Designing a minibinder against a hexapeptide repeat transferase

The starting design was a 94-residue minibinder with four helices and a short strand, set against a hexapeptide repeat transferase from Bacteroidota (possibly one domain of the full protein).

Target sequence: MSRLIAMFKNIFQIQFKYLFHWSLVRINKNSNFHIAKGVKISNSKIFVTKGSSLSIGENTIIKNTHLYVNGNVTIGNNNIIDNGYMNSKLDFNIDGDFNLGNYNRIRSKIWLRFNGKLEIRDRNNINEETEIRCDENIFIGSYNQISYKCSIWDTNTHNIYNDAKRRELTDNFFPIFGYEFEKPRTKAVHIGDDCWISKDVAILKGVIINNSSVIGYRATLSNCEVLSNKVVVQKIENSFHDRE

Starting design: SPYAKDYAEQAQDIIDALDEDYVVLFGFDPDAEDDEDTPSFEDQKAFFEVIFNHFLEEDADDPDFQRLLSLLQGANNPEDLREFQRVLMELALS

Every structure here is computed, and each effect on binding reflects a model's assessment of the predicted interface, with nothing measured.

The binder's strand paired with the target's strand at Val25 and Ile27 through backbone hydrogen bonds. Its second, third and fourth helices gathered around the target's hydrophobic N-terminal stretch, including Leu4, Ile5, Met7, Phe8 and Phe12. The binder's Phe26, Phe28, Pro39, Gln44, Phe47 and Phe48 surrounded target Trp22, while its first helix reached target Leu24, Lys45 and Lys89. Each round below changed the binder and was compared with the working design, the best one up to that point.

Round 1 introduced Pro2→Ser and Leu25→Gln, a pair predicted to be harmless. Binder position 2 only grazed target Asn87, before and after. Leu25 had lain against target Phe20 and Val25; glutamine kept the backbone pairing and Phe20, trading side-chain contact with Val25 for Gln13 and Phe16. The working design stayed as it was.

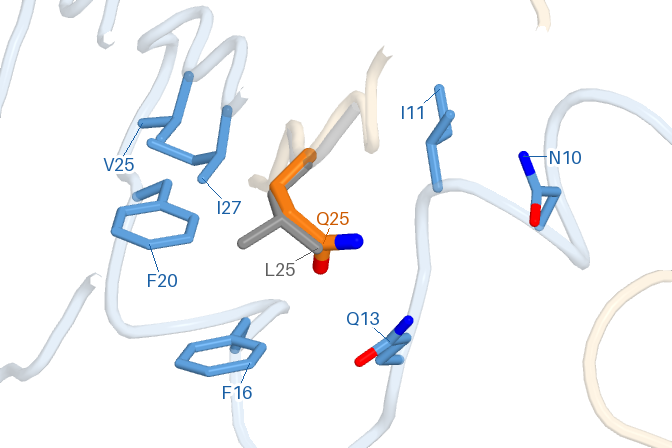
Leu25→Gln near target Gln13, Phe16, Phe20 and Val25, with the old side chain gray, the new one orange and target residues blue. The close-ups each come from a single predicted structure, whose polar contacts are dashed; the text counts only contacts that most of the models share.

In round 2, Pro2→Lys and Leu25→Val were predicted to be tolerated, with no real gain. The lysine hydrogen-bonded to the backbone of target Met86, but binder Asp6 lost its salt bridge to target Lys89. The valine touched target Phe16 and Phe20 while preserving the strand pairing. Neither substitution was kept.

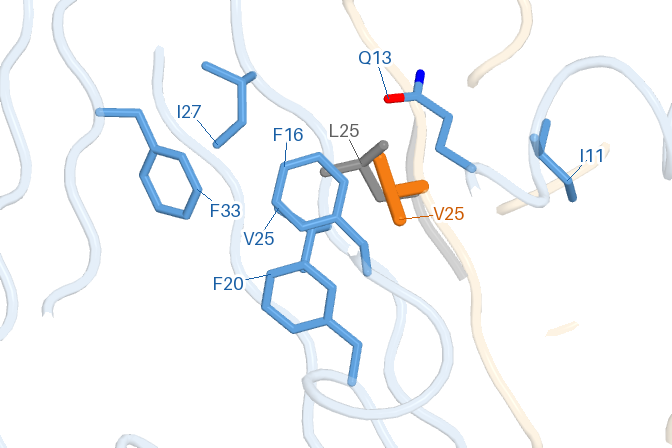
Leu25→Val among target Phe16, Phe20 and Val25.

Round 3 combined Val24→Ile with Phe26→Leu and was predicted to destabilize the complex. Isoleucine only brushed target Ile11, where valine had packed. Leucine moved onto Ile11 and abandoned target Trp22, Ser23 and Leu24, which the phenyl ring had covered. The binder's first helix also lost its links to target Asn83 and Lys89. Losing the ring may have mattered, but the two changes were not separated, and both were dropped.

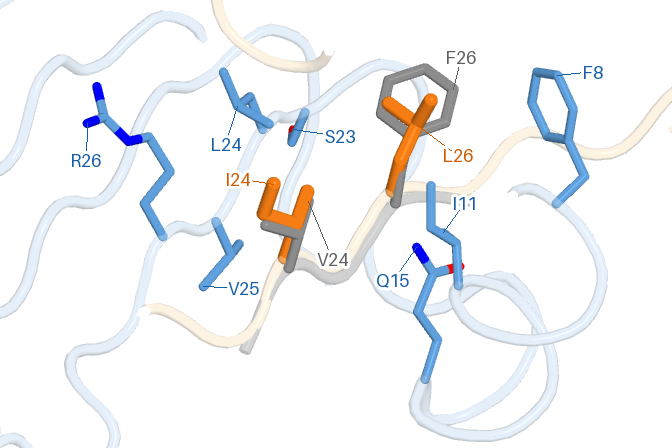
Phe26→Leu and Val24→Ile near target Ile11, Ser23 and Leu24.

Phe28→Tyr and Phe55→Ile, in round 4, were predicted to be severely damaging, and were discarded. Binder Phe28 had sat against target Phe12 and Trp22, and Phe55 against target Arg3, Leu4 and Met7. The variant could not be placed reliably on the target, so its contacts offer no explanation. An added hydroxyl or a lost ring could each plausibly upset such hydrophobic sites.

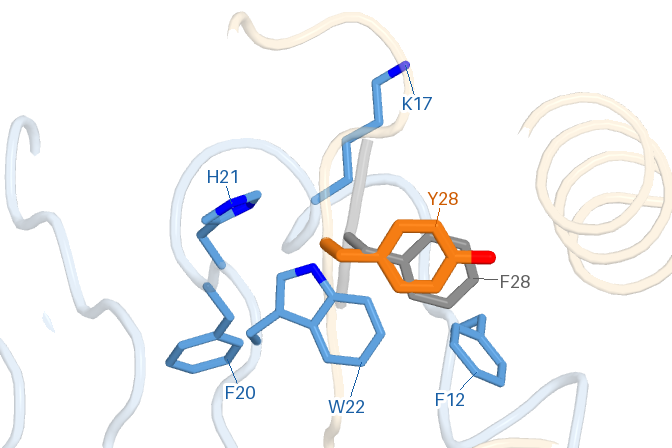
Phe28→Tyr with target Phe12, Phe20 and Trp22.

Round 5 made one substitution, Leu25→Tyr, which was predicted to be helpful. Tyrosine retained leucine's contacts with target Phe20 and Val25 and added Gln13 and Phe16, with the backbone pairing intact. Glutamine and valine had each reached only part of this set, so the benefit probably came from a ring broad enough to span the partly aromatic patch. Despite a few contacts lost elsewhere, Tyr25 entered the working design.

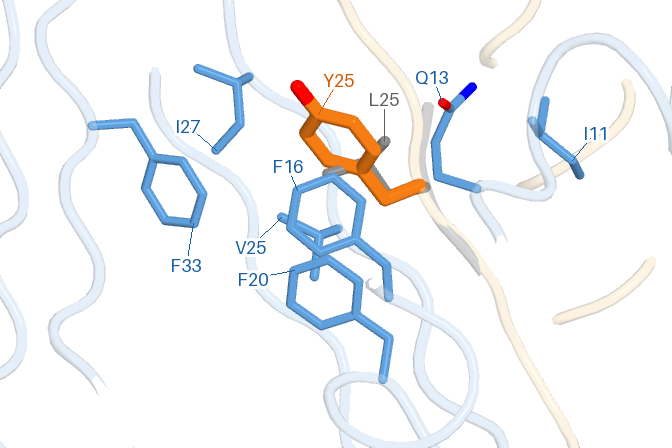
Leu25→Tyr among target Gln13, Phe16, Phe20 and Val25.

For round 6, Gln44→Tyr with Phe48→Met was predicted to destabilize the complex greatly. Both original side chains, on the binder's second helix, had touched target Trp22. Tyrosine found no lasting contact, and methionine held only target Phe8. Stripping two neighbors from the large indole ring is a likely cause, and the pair was rejected.

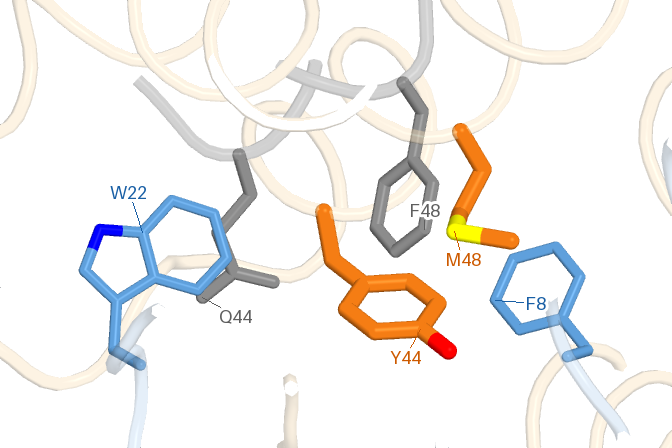
Phe48→Met and Gln44→Tyr beside target Phe8 and Trp22.

Round 7 brought Asp6→Gly and Gln44→Glu, predicted together to be harmful. Glutamate still lay against target Trp22, but glycine lost the aspartate's contact with target Lys89. Glycine also tends to weaken helices, while glutamate put a negative charge beside the indole. Either could have contributed, and neither was retained.

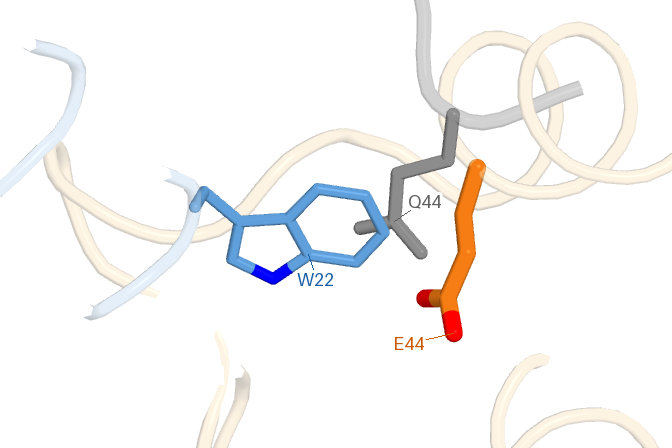
Gln44→Glu next to target Trp22.

In round 8, the prediction for Ala17→Gln plus Phe65→Tyr was that they would be damaging. Glutamine kept alanine's contact with target Arg26 and added a hydrogen bond to it, and tyrosine rested on target Leu4 as phenylalanine had. These contacts do not explain the decline, although a hydroxyl might be costly in nonpolar surroundings. The working design was unchanged.

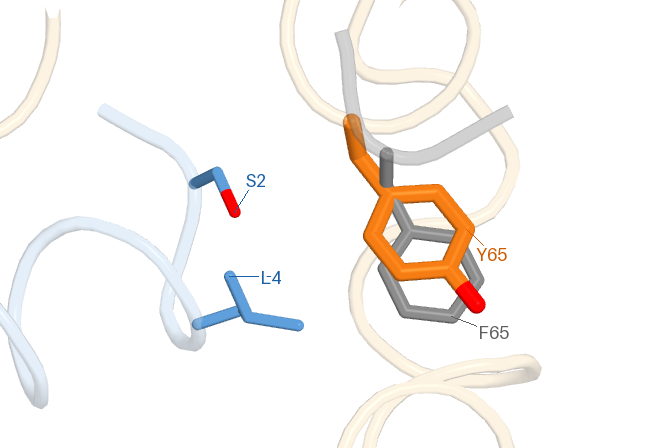
Phe65→Tyr near target Ser2 and Leu4.

Met89→Phe, alone in round 9, was predicted to be harmless but no improvement. Both side chains met target Phe12 from the binder's fourth helix, suggesting that either hydrophobic shape could serve there. Methionine remained.

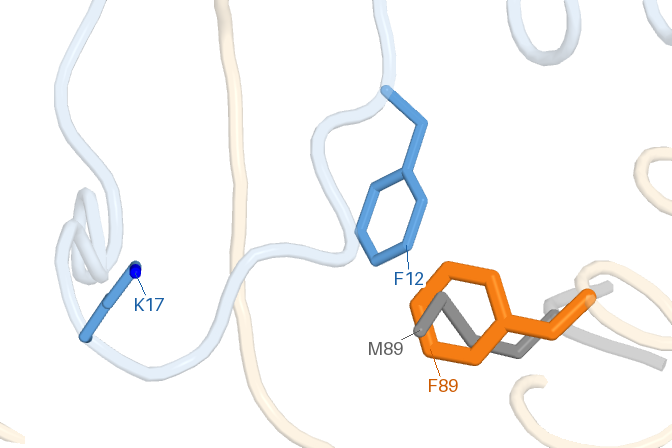
Met89→Phe near target Phe12 and Lys17.

Round 10 paired Tyr22→Val with Val24→Ala, and this was predicted to stabilize the complex. On the binder's strand, valine stayed against target Ile27 and Asn28, with less hold on Arg26. Alanine only skimmed target Ile11, where Val24 had packed. Meanwhile binder Asp6 gained a hydrogen bond to target His66, and Gln10 gained contacts with target Leu24 and Ser44. Smaller strand side chains may have let the first helix settle closer. Both were carried forward, their separate contributions unknown.

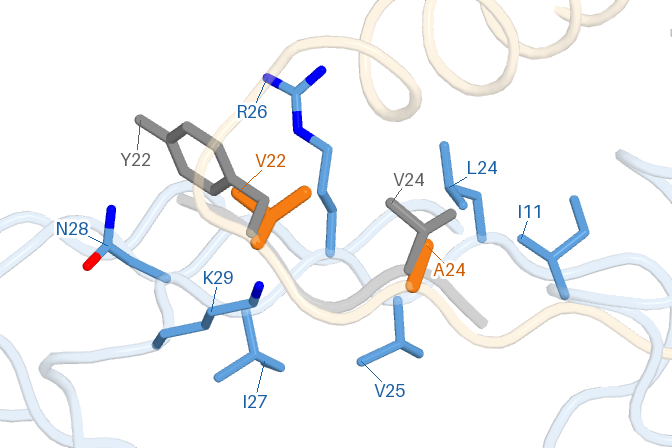
Tyr22→Val and Val24→Ala along target Leu24 to Lys29, with Ile11 nearby.

Round 11 tried Gln10→Met and Gly27→Ala, which were predicted to be advantageous. Methionine gave up a hydrogen bond to the backbone of target Ser44 but lay across target Leu24 and Lys45, whose hydrocarbon portions suit a flexible nonpolar chain. Alanine added contact with target Lys17 and kept the backbone bond to Trp22, though not the one to Phe20. Added packing may have outweighed the lost bonds, and the two joined the working design together.

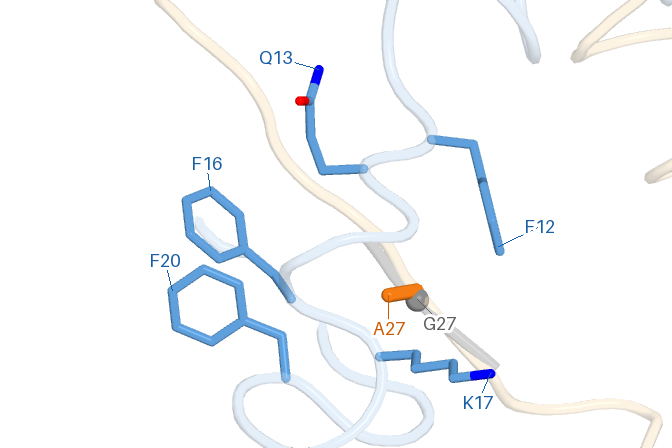
Gly27→Ala near target Phe16, Lys17 and Phe20.

The substitutions of round 12, Val23→Ile and Pro39→Tyr, were predicted to be very harmful. Isoleucine reproduced valine's contacts with target Ile27 and Lys29. Tyrosine kept proline's contact with target Trp22 and added hydrogen bonds to target His21 and Asn43, but binder Asp6 lost its bonds to target His66 and Lys89. Replacing a rigid loop proline may have shifted the binder. The pair was set aside.

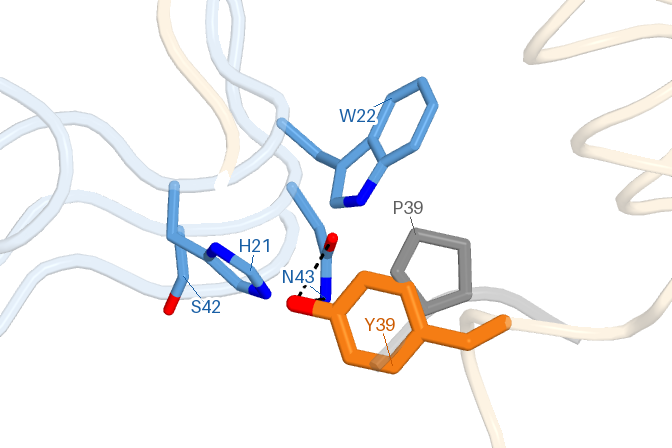
Pro39→Tyr among target His21, Trp22 and Asn43.

In round 13, Val22→Gln and Asp59→His were predicted to destabilize the complex sharply, and were not adopted. Glutamine hydrogen-bonded to target Arg26 and Asn28 but left Ile27. Binder Asp59 had bonded to target Ser2 and the backbone of Arg3 and Leu4, as a carboxylate can when capping the start of a helix. Histidine merely touched Leu4. The missing cap is a plausible cause, though binder Asp6 again lost its polar links too.

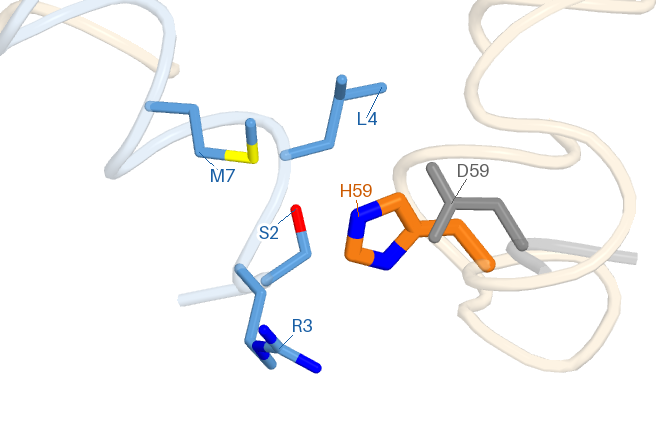
Asp59→His beside target Ser2, Arg3 and Leu4.

Round 14 combined Val22→Tyr with Ala92→Glu, with an effect predicted to be damaging. Tyrosine touched target Arg26, Ile27 and Asn28, all of which valine had by now reached, but binder Asp13, Ala17 and Glu20 lost contacts with Arg26. Glutamate still lay against target Phe8 and Lys9, now placing a charge by the ring. Crowding at the strand or that charge could be responsible, and both were dropped.

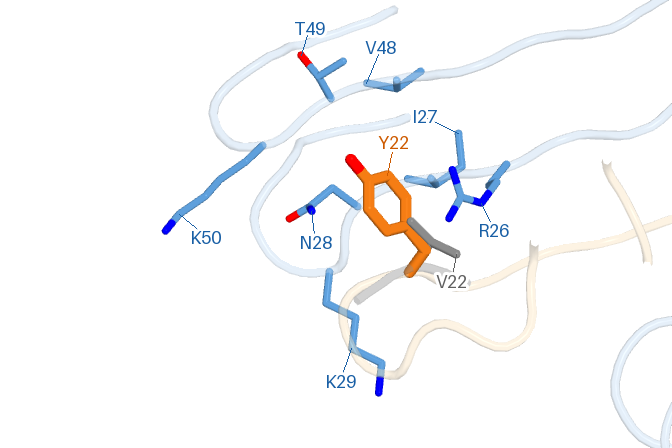
Val22→Tyr near target Arg26, Ile27 and Asn28.

Leu18→Pro and Leu93→Tyr came in round 15 and were predicted to be tolerated. Proline lost leucine's contact with target Met7. Tyrosine moved from target Ile14 to Phe12, packing there and hydrogen-bonding to its backbone. Gain and loss may have canceled, and the working design stood.

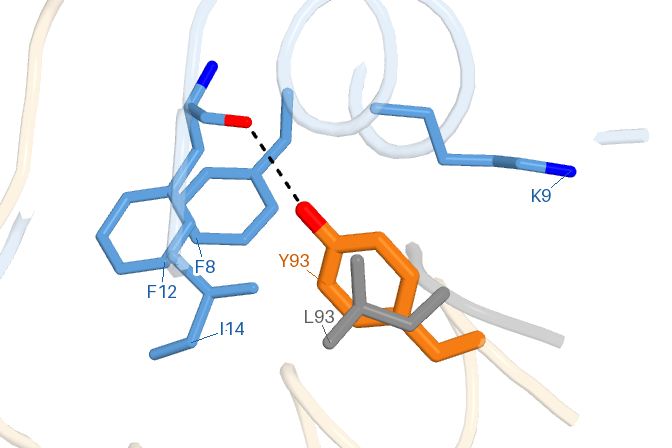
Leu93→Tyr near target Phe12 and Ile14.

Round 16 tested Gln44→Arg, predicted to be harmless without being helpful. Arginine lay against target Trp22 as glutamine had, and binder Gln85 also reached that ring. The position apparently accepted another long polar side chain, but glutamine was retained.

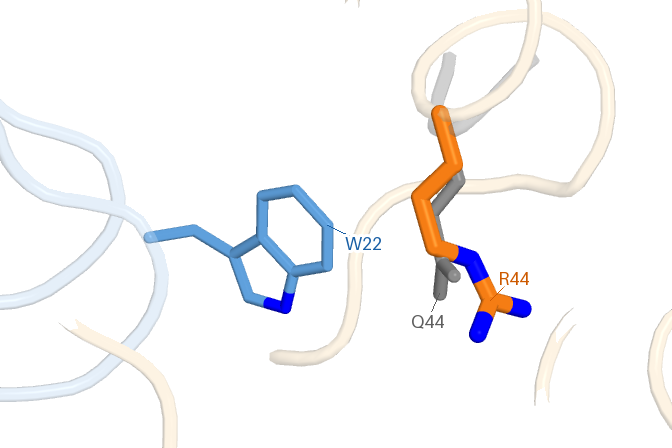
Gln44→Arg next to target Trp22.

The best design overall was the one from round 11, carrying Gln10→Met, Tyr22→Val, Val24→Ala, Leu25→Tyr and Gly27→Ala. Its interface was confidently modelled, and it was predicted to be far more stable as a complex than the start.

Final design: SPYAKDYAEMAQDIIDALDEDVVAYFAFDPDAEDDEDTPSFEDQKAFFEVIFNHFLEEDADDPDFQRLLSLLQGANNPEDLREFQRVLMELALS

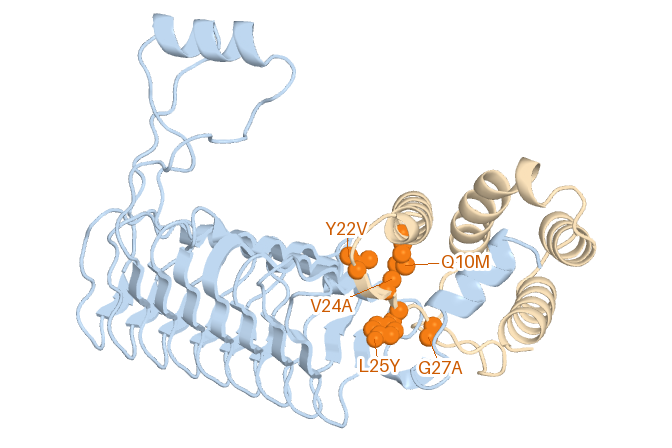
The whole final complex, with the target pale blue, the binder pale orange and the side chains that differ from the start as orange spheres.

Against this target, the predictions favor a binder strand paired with target Val25 and Ile27, with tyrosine at binder position 25 spanning target Gln13, Phe16, Phe20 and Val25. That was the only gain traced to a single substitution. They also favor small side chains at binder positions 22 and 24, and methionine at 10 with alanine at 27, each supported only as a pair.

The favored designs kept binder Phe26, Phe28, Pro39 and Phe48 around target Trp22, and Phe55 and Phe65 against target Leu4. They also kept Asp59 capping the target's N-terminal helix and Asp6 facing target Lys89. Binder positions 44 and 89 accepted arginine and phenylalanine, respectively, without benefit. Since every predicted loss involved two substitutions, the cautions are inferences: avoid uncovering Trp22, removing either aspartate, or adding polar groups to the hydrophobic contacts. New hydrogen bonds appeared in several poorer variants and were not enough to improve predicted binding.